The target is an ANTAR domain-containing protein from Streptomyces.

Target sequence: MDSSPAAGCPQPEAERLRRENRQLRQALASHATVDQAIGVLTVLGRIWPQDGFTVLREVSPHTTTKLTQVAEHVLKHAQGVPPPDELAKELQQAVARHRAQYRTRPHRA

Starting binder: MKLTKEQLELIDEGIEQAKKIVKKYGKDNPKAERESTIAFAAQVDMTGFSDKEQAAMEKEFWKRLEELKNQ

In silico complex, binder last:
Amino acid sequence: MDSSPAAGCPQPEAERLRRENRQLRQALASHATVDQAIGVLTVLGRIWPQDGFTVLREVSPHTTTKLTQVAEHVLKHAQGVPPPDELAKELQQAVARHRAQYRTRPHRA
Amino acid sequence: MKLTKEQLELIDEGIEQAKKIVKKYGKDNPKAERESTIAFAAQVDMTGFSDKEQAAMEKEFWKRLEELKNQ
């Protein structure tokens, strides 16, 4: 006789789905934060979008600050809240390096 | 030395995901690195490790990602 699975709680599957949903929502939020910060760096720093991501990737390990926090500080800076001094210095230096490369990089139609 | 075995295992998993992303986009496509990095950053953000530990994990991930791209 086959016992009904409806009598048993599907807790493992329901918990797995809730975990996956939370992970997907977190991934979307992290991606949005980073992309928005790239946009800020692109406009205010006058660098290419690829270079905006590279700025974040360079600054994060130099300041021992995780990627999403660097991105959050960039967004706060655009709203007039200065980052911590070390992070601000590293951001300015990285943007300057990539702005110089932007001017020397061949432009393609 | 700073990273635990569990943290290194998560980095290994992140690199395996990065291999799939690189295969999807091609290693010369800048989206491959960006998507791999953001996916790992989001995973690490959910771990509950300290912010310093998470930053150290991301640093090791980037080192291995560069090695992968140069193979």

All structures and effects on binding were predicted by computer, not measured.

The first step paired E35V with E58R, and predicted affinity fell sharply as a result. In the starting binder, Glu35 only grazed the target's His31, but Glu58 lay against the target's Lys66 and hydrogen-bonded to the backbone of Leu67. The variant could not be placed reliably, so its contacts are unknown, though an arginine beside that lysine may have been repelled. The starting design remained the parent, the best so far and the basis for further changes.

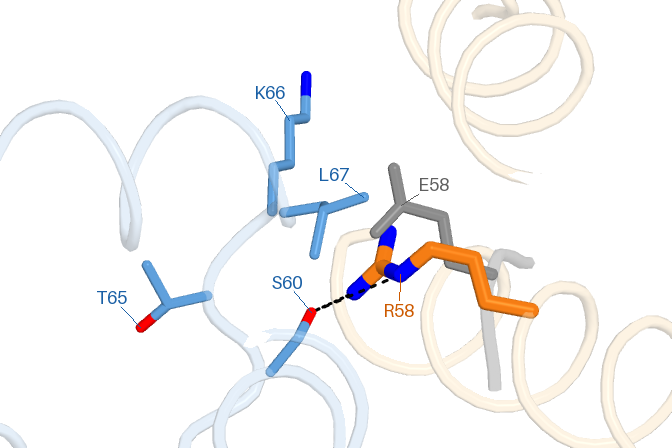
E58R near the target's Lys66 and Leu67, with the old side chain in gray, the new one in orange and target residues in blue. In every panel, a dashed line is a polar contact in that particular model; the text counts only contacts that most of the models share.

With A41E and M46W in place, modelled binding appeared unaffected. The binder's Ala41 had touched the target's Leu67, whereas Glu41 hydrogen-bonded to that residue's backbone and to Thr68. Position 46 left the target's Gln23 and Gln26 for Lys66. Meanwhile, the binder's Asp45 and Asp51 lost their salt bridges to Lys66, so gains and losses may have cancelled. Neither change was kept.

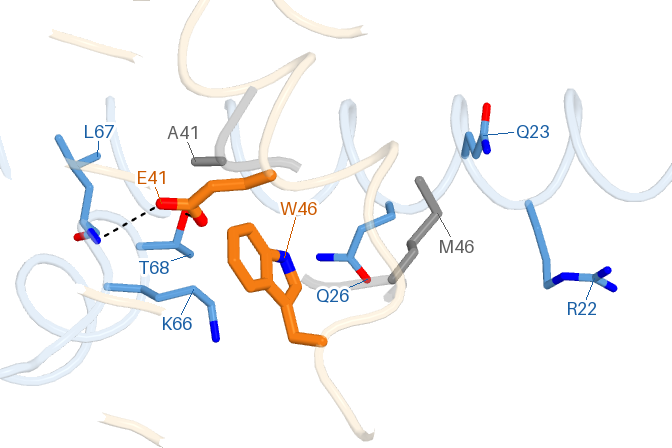
A41E and M46W, with the target's Gln23, Gln26, Lys66, Leu67 and Thr68.

K31A and K52E came next and were expected to leave binding as it was. Binder position 31 had no lasting contact with either side chain, and position 52 gave up only a faint touch on the target's Thr64. Such marginal involvement probably explains why even a charge reversal made little difference. The parent stayed.

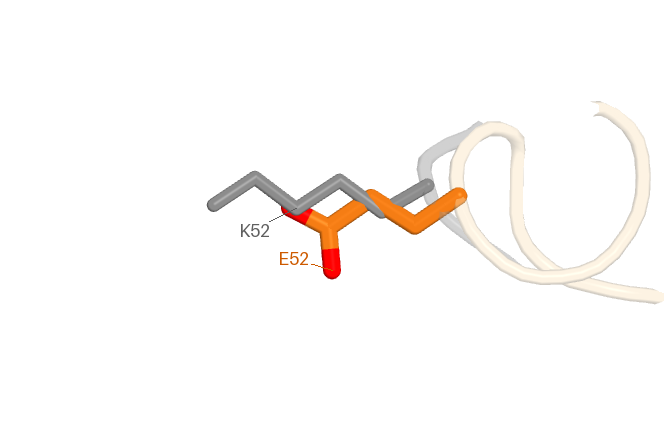
K52E, with no target residue close enough to draw.

After P30I and E33P, the predicted interface was far less stable, and the pair was dropped. The binder's Pro30 had rested on the target's Gln50, while its Glu33 lay against Phe53 and formed a salt bridge with Arg57. No trustworthy bound arrangement emerged for the variant. Proline at 33 removes the charge and can disrupt a helix, making it a likely culprit, although it was not tested alone.

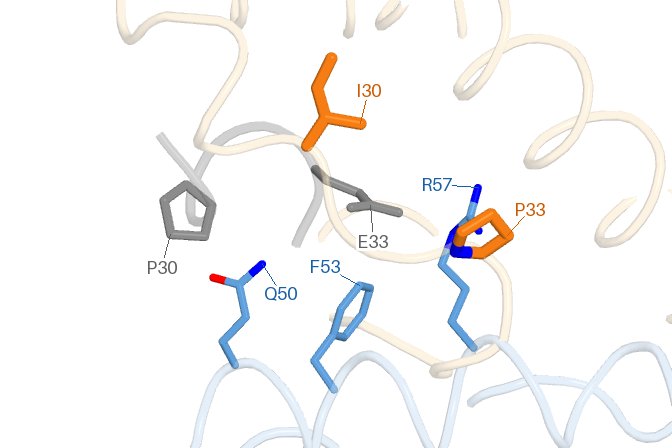
P30I and E33P, laid onto the parent's pose beside the target's Gln50, Phe53 and Arg57.

For predicted binding, the combination of P30L and I38S was detrimental. The binder's Leu30 still met the target's Gln50. Its Ile38, however, had nestled against the target's Ser30, His31 and Val34, and the small, polar serine only brushed His31. Binder residues 45 and 46 also lost contacts with the target's Gln26. Lost nonpolar packing at 38 seems the simplest explanation, and the parent was retained.

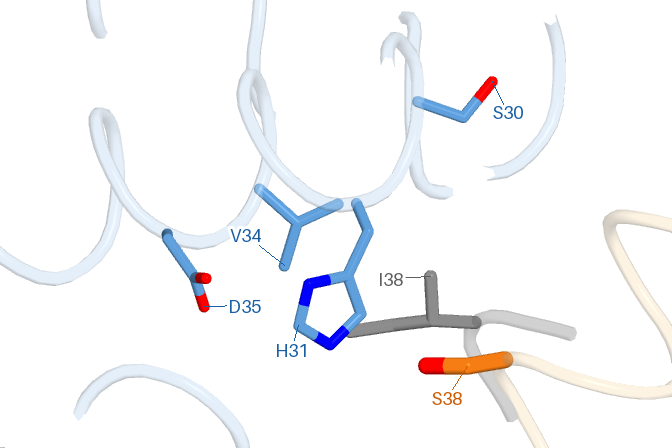
I38S beside the target's Ser30, His31, Val34 and Asp35.

Following D45A and E58P, the binder was predicted to hold the target much less tightly. Both acidic residues had engaged the target's Lys66, and Asp45 had also hydrogen-bonded to its Gln26. The variant had no dependable placement and was discarded. Stripping away these partners could account for that, as could putting a proline inside the binder's third helix.

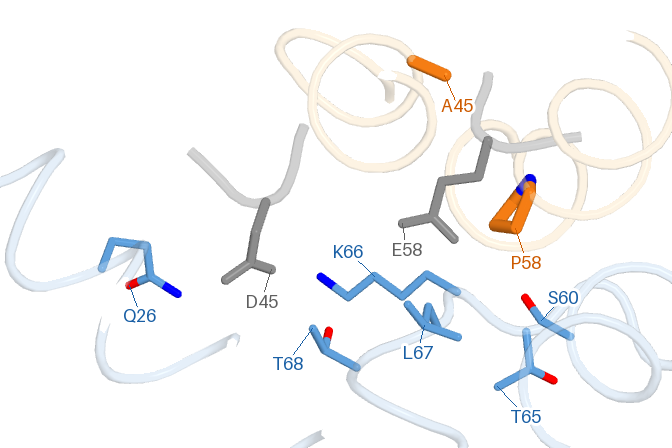
D45A and E58P, laid onto the parent's pose near the target's Gln26, Lys66 and Leu67.

As a result of E33D and D45E, computed affinity increased. The binder's shorter Asp33 kept the contact with the target's Phe53 and the salt bridge to Arg57. Its longer Glu45 kept the bridge to the target's Lys66 and leaned on Gln26 instead of hydrogen-bonding to it. Adjusting reach while preserving charge may have improved the fit, though neither change can be credited alone. This design became the parent.

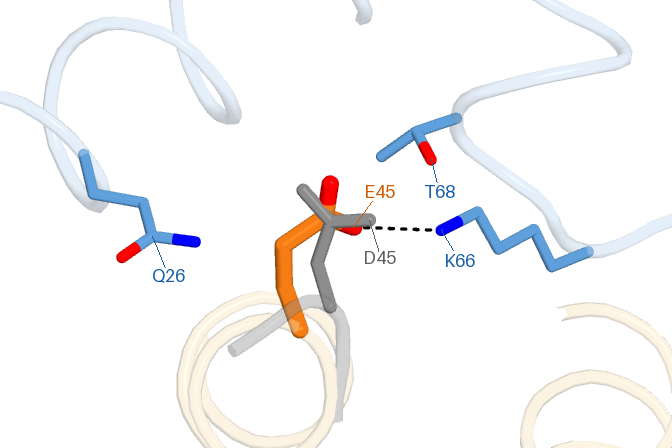
D45E among the target's Gln26, Lys66 and Thr68.

In the presence of A56V, predicted binding looked much the same. The binder's Ala56 had made no consistent contact, and valine only just reached the target's Thr64. The extra bulk presumably buried too little surface to matter, and it was not carried forward.

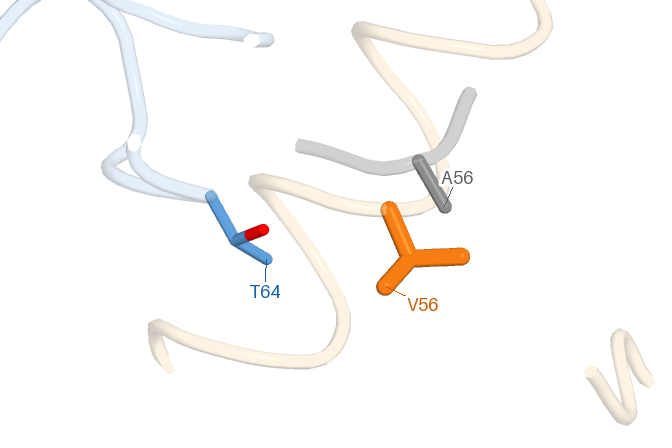
A56V next to the target's Thr64.

The next step, T37S with E58Q, was expected to improve binding. The binder's Ser37 sat against the target's Phe53 as threonine had. Its Gln58, like glutamate, lay along the target's Lys66 and hydrogen-bonded to the Leu67 backbone, suggesting that this position did not need a negative charge. The binder's Arg34 lost a salt bridge to the target's Asp35, so the contacts do not explain the gain. Both changes joined the parent.

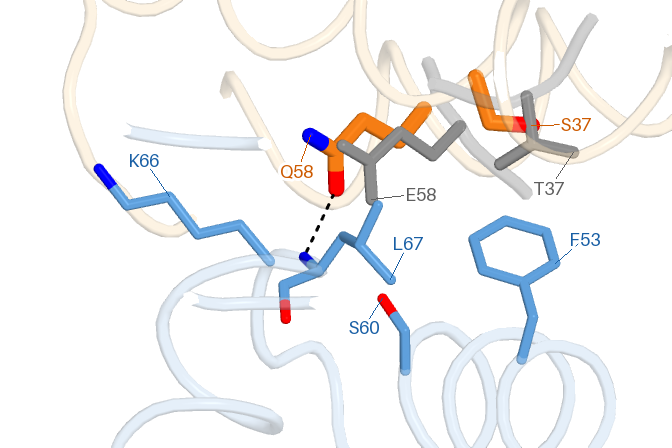
T37S and E58Q, with the target's Phe53, Ser60, Lys66 and Leu67.

The modelled interface after R34Y and I38N was plausibly less stable. The binder's Tyr34 preserved arginine's contact with the target's Phe53, touched the target's Ile38 and hydrogen-bonded to Asp35. The binder's Asn38 hydrogen-bonded to the target's His31 but no longer covered Ser30 or Val34. As with serine earlier, a polar residue may have been a poor substitute for isoleucine's packing, even with new hydrogen bonds. The pair was set aside.

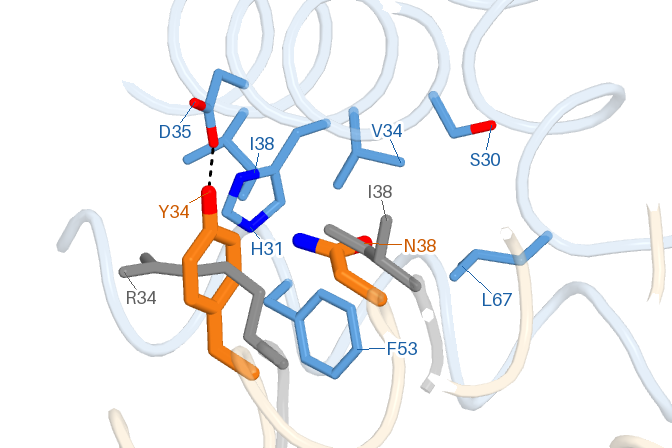
R34Y and I38N, with target residues including His31, Val34, Asp35 and Phe53.

A55T together with Q58F was strongly detrimental to predicted binding and was not kept. Binder position 55 shifted from the target's Thr64, Thr65 and Lys66 to Pro61 and Thr64. Phe58, whose ring cannot make glutamine's hydrogen bond, scarcely reached the target's Leu67. The binder's Asp51 also lost its links to Lys66 and Gln69, although its Glu45 gained a hydrogen bond to the target's Thr68. The larger side chains may have fitted poorly against the loop carrying Lys66.

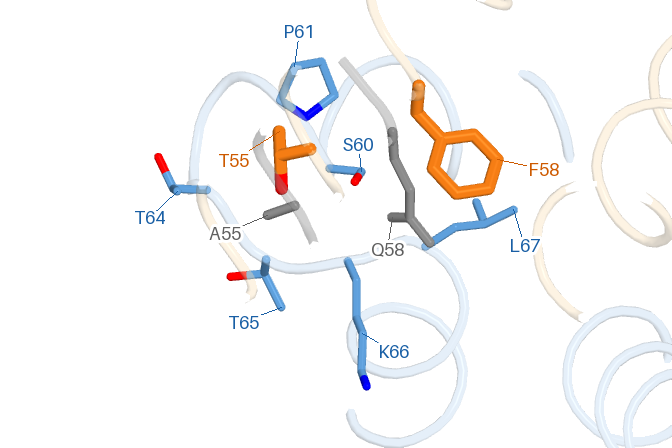
A55T and Q58F near the target's Pro61, Thr64, Thr65, Lys66 and Leu67.

Following W62F, the binder was predicted to bind less tightly. Its Trp62 had spanned the target's Arg57, Ser60, Pro61 and Leu67. Phenylalanine retained most of that patch and showed a backbone hydrogen bond to Arg57, but lost Ser60. The smaller ring probably covered the surface less fully, and tryptophan stayed in the parent.

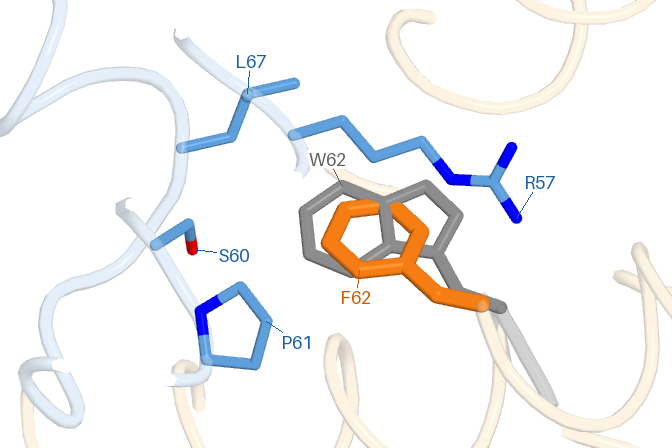
W62F against the target's Arg57, Ser60, Pro61 and Leu67.

M46H and D51E resulted in lower computed affinity, and neither was adopted. The binder's Met46 had stretched across the target's Arg22, Gln23 and Gln26, while histidine met only Gln26. Glu51 kept aspartate's salt bridge to the target's Lys66 but lost the hydrogen bond to Gln69, and the binder's Gln58 lost its hold on Lys66 and the Leu67 backbone. Either reduced packing at 46 or excess length at 51 could have been responsible.

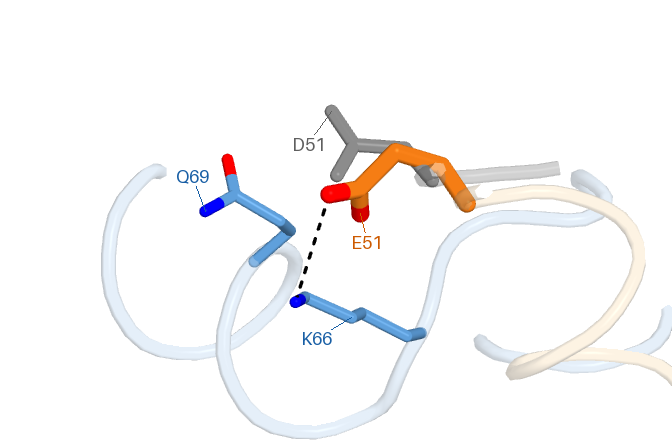
D51E beside the target's Lys66 and Gln69.

With D51K alone, modelled binding appeared greatly diminished. The binder's Asp51 had paired with the target's Lys66 and hydrogen-bonded to Gln69, whereas lysine merely skimmed Gln69. Again, the binder's Gln58 lost its contacts with Lys66 and the Leu67 backbone. Swapping attraction for likely repulsion seems to have unsettled the neighboring interface too. The parent kept its aspartate.

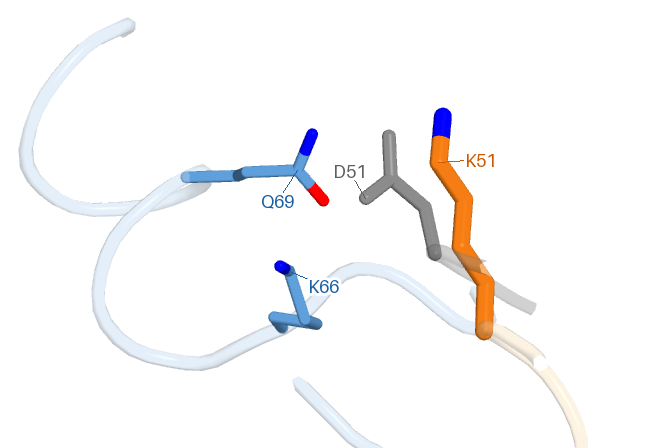
D51K beside the target's Lys66 and Gln69.

W62L was expected to weaken binding severely. Of the target patch that tryptophan had covered, leucine retained only Arg57, losing Ser60, Pro61 and Leu67. A restored salt bridge from the binder's Arg34 to the target's Asp35 evidently did not compensate, and the change was dropped. Taken with phenylalanine's milder loss, this suggests that position 62 needed a broad ring as well as hydrophobicity.

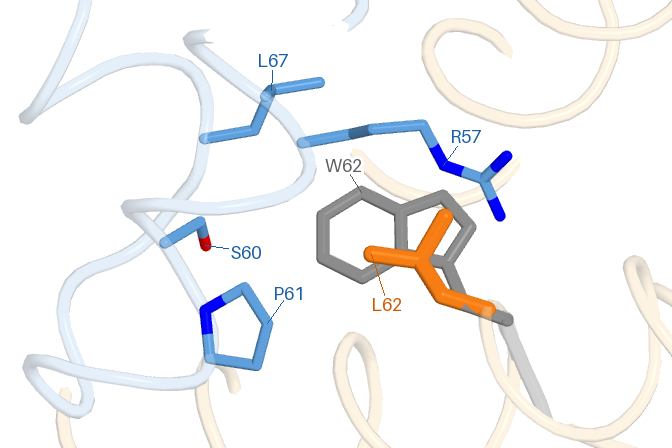
W62L with the target's Arg57, Ser60, Pro61 and Leu67.

After V44L, the predicted interface was plausibly more stable, and the change was kept. Neither valine nor leucine at binder position 44 made lasting contact with the target, but the adjacent Glu45 gained a hydrogen bond to the target's Thr68. Leucine favors helices more than valine does, so it may have helped indirectly by steadying the binder's second helix.

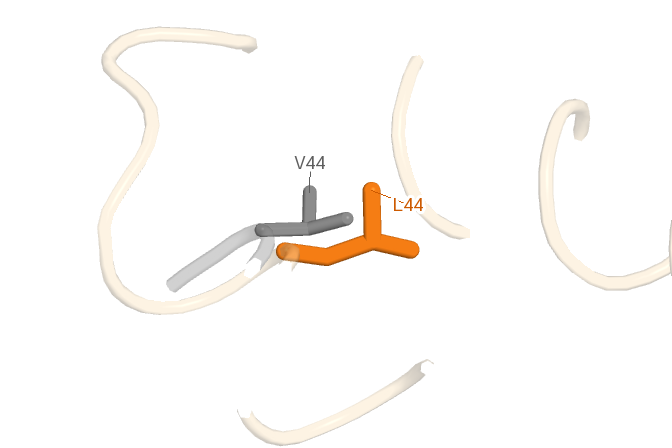
V44L, with no target residue near enough to be shown.

The best design overall carried E33D, T37S, V44L, D45E and E58Q, and was predicted to bind far better than the starting one.

Final binder: MKLTKEQLELIDEGIEQAKKIVKKYGKDNPKADRESSIAFAAQLEMTGFSDKEQAAMQKEFWKRLEELKNQ

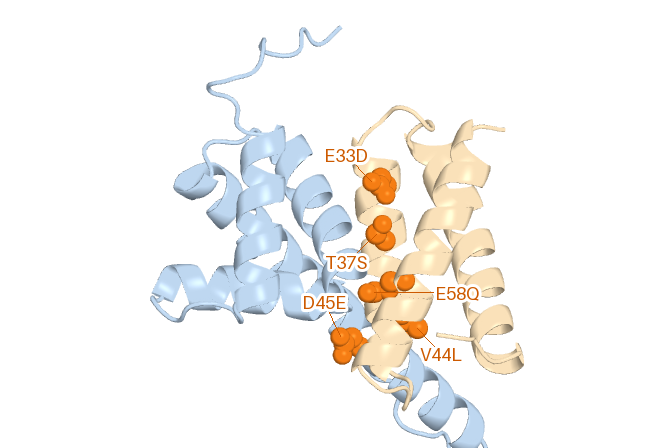
The final complex, with the target in pale blue, the binder in pale orange and side chains that differ from the start as orange spheres.

For this target, the predictions favor a binder that surrounds the target's Lys66 with acidic and polar side chains of suitable length. That means glutamate at binder position 45, aspartate at 51, and glutamine at 58 to hydrogen-bond to the target's Leu67 backbone. The target's Arg57 likewise took acidic partners, the binder's Asp33 and Glu66, though the latter was never varied.

For packing, they favor tryptophan at binder position 62 and, on evidence from paired changes only, isoleucine at 38, methionine at 46 and small residues at 37 and 55. Leucine is preferred to valine at 44, just outside the contact surface. They argue most directly against a positive charge at 51 or a smaller side chain at 62. With less certainty, they also discourage polar residues at 38, arginine or phenylalanine at 58, and proline at helical positions 33 and 58.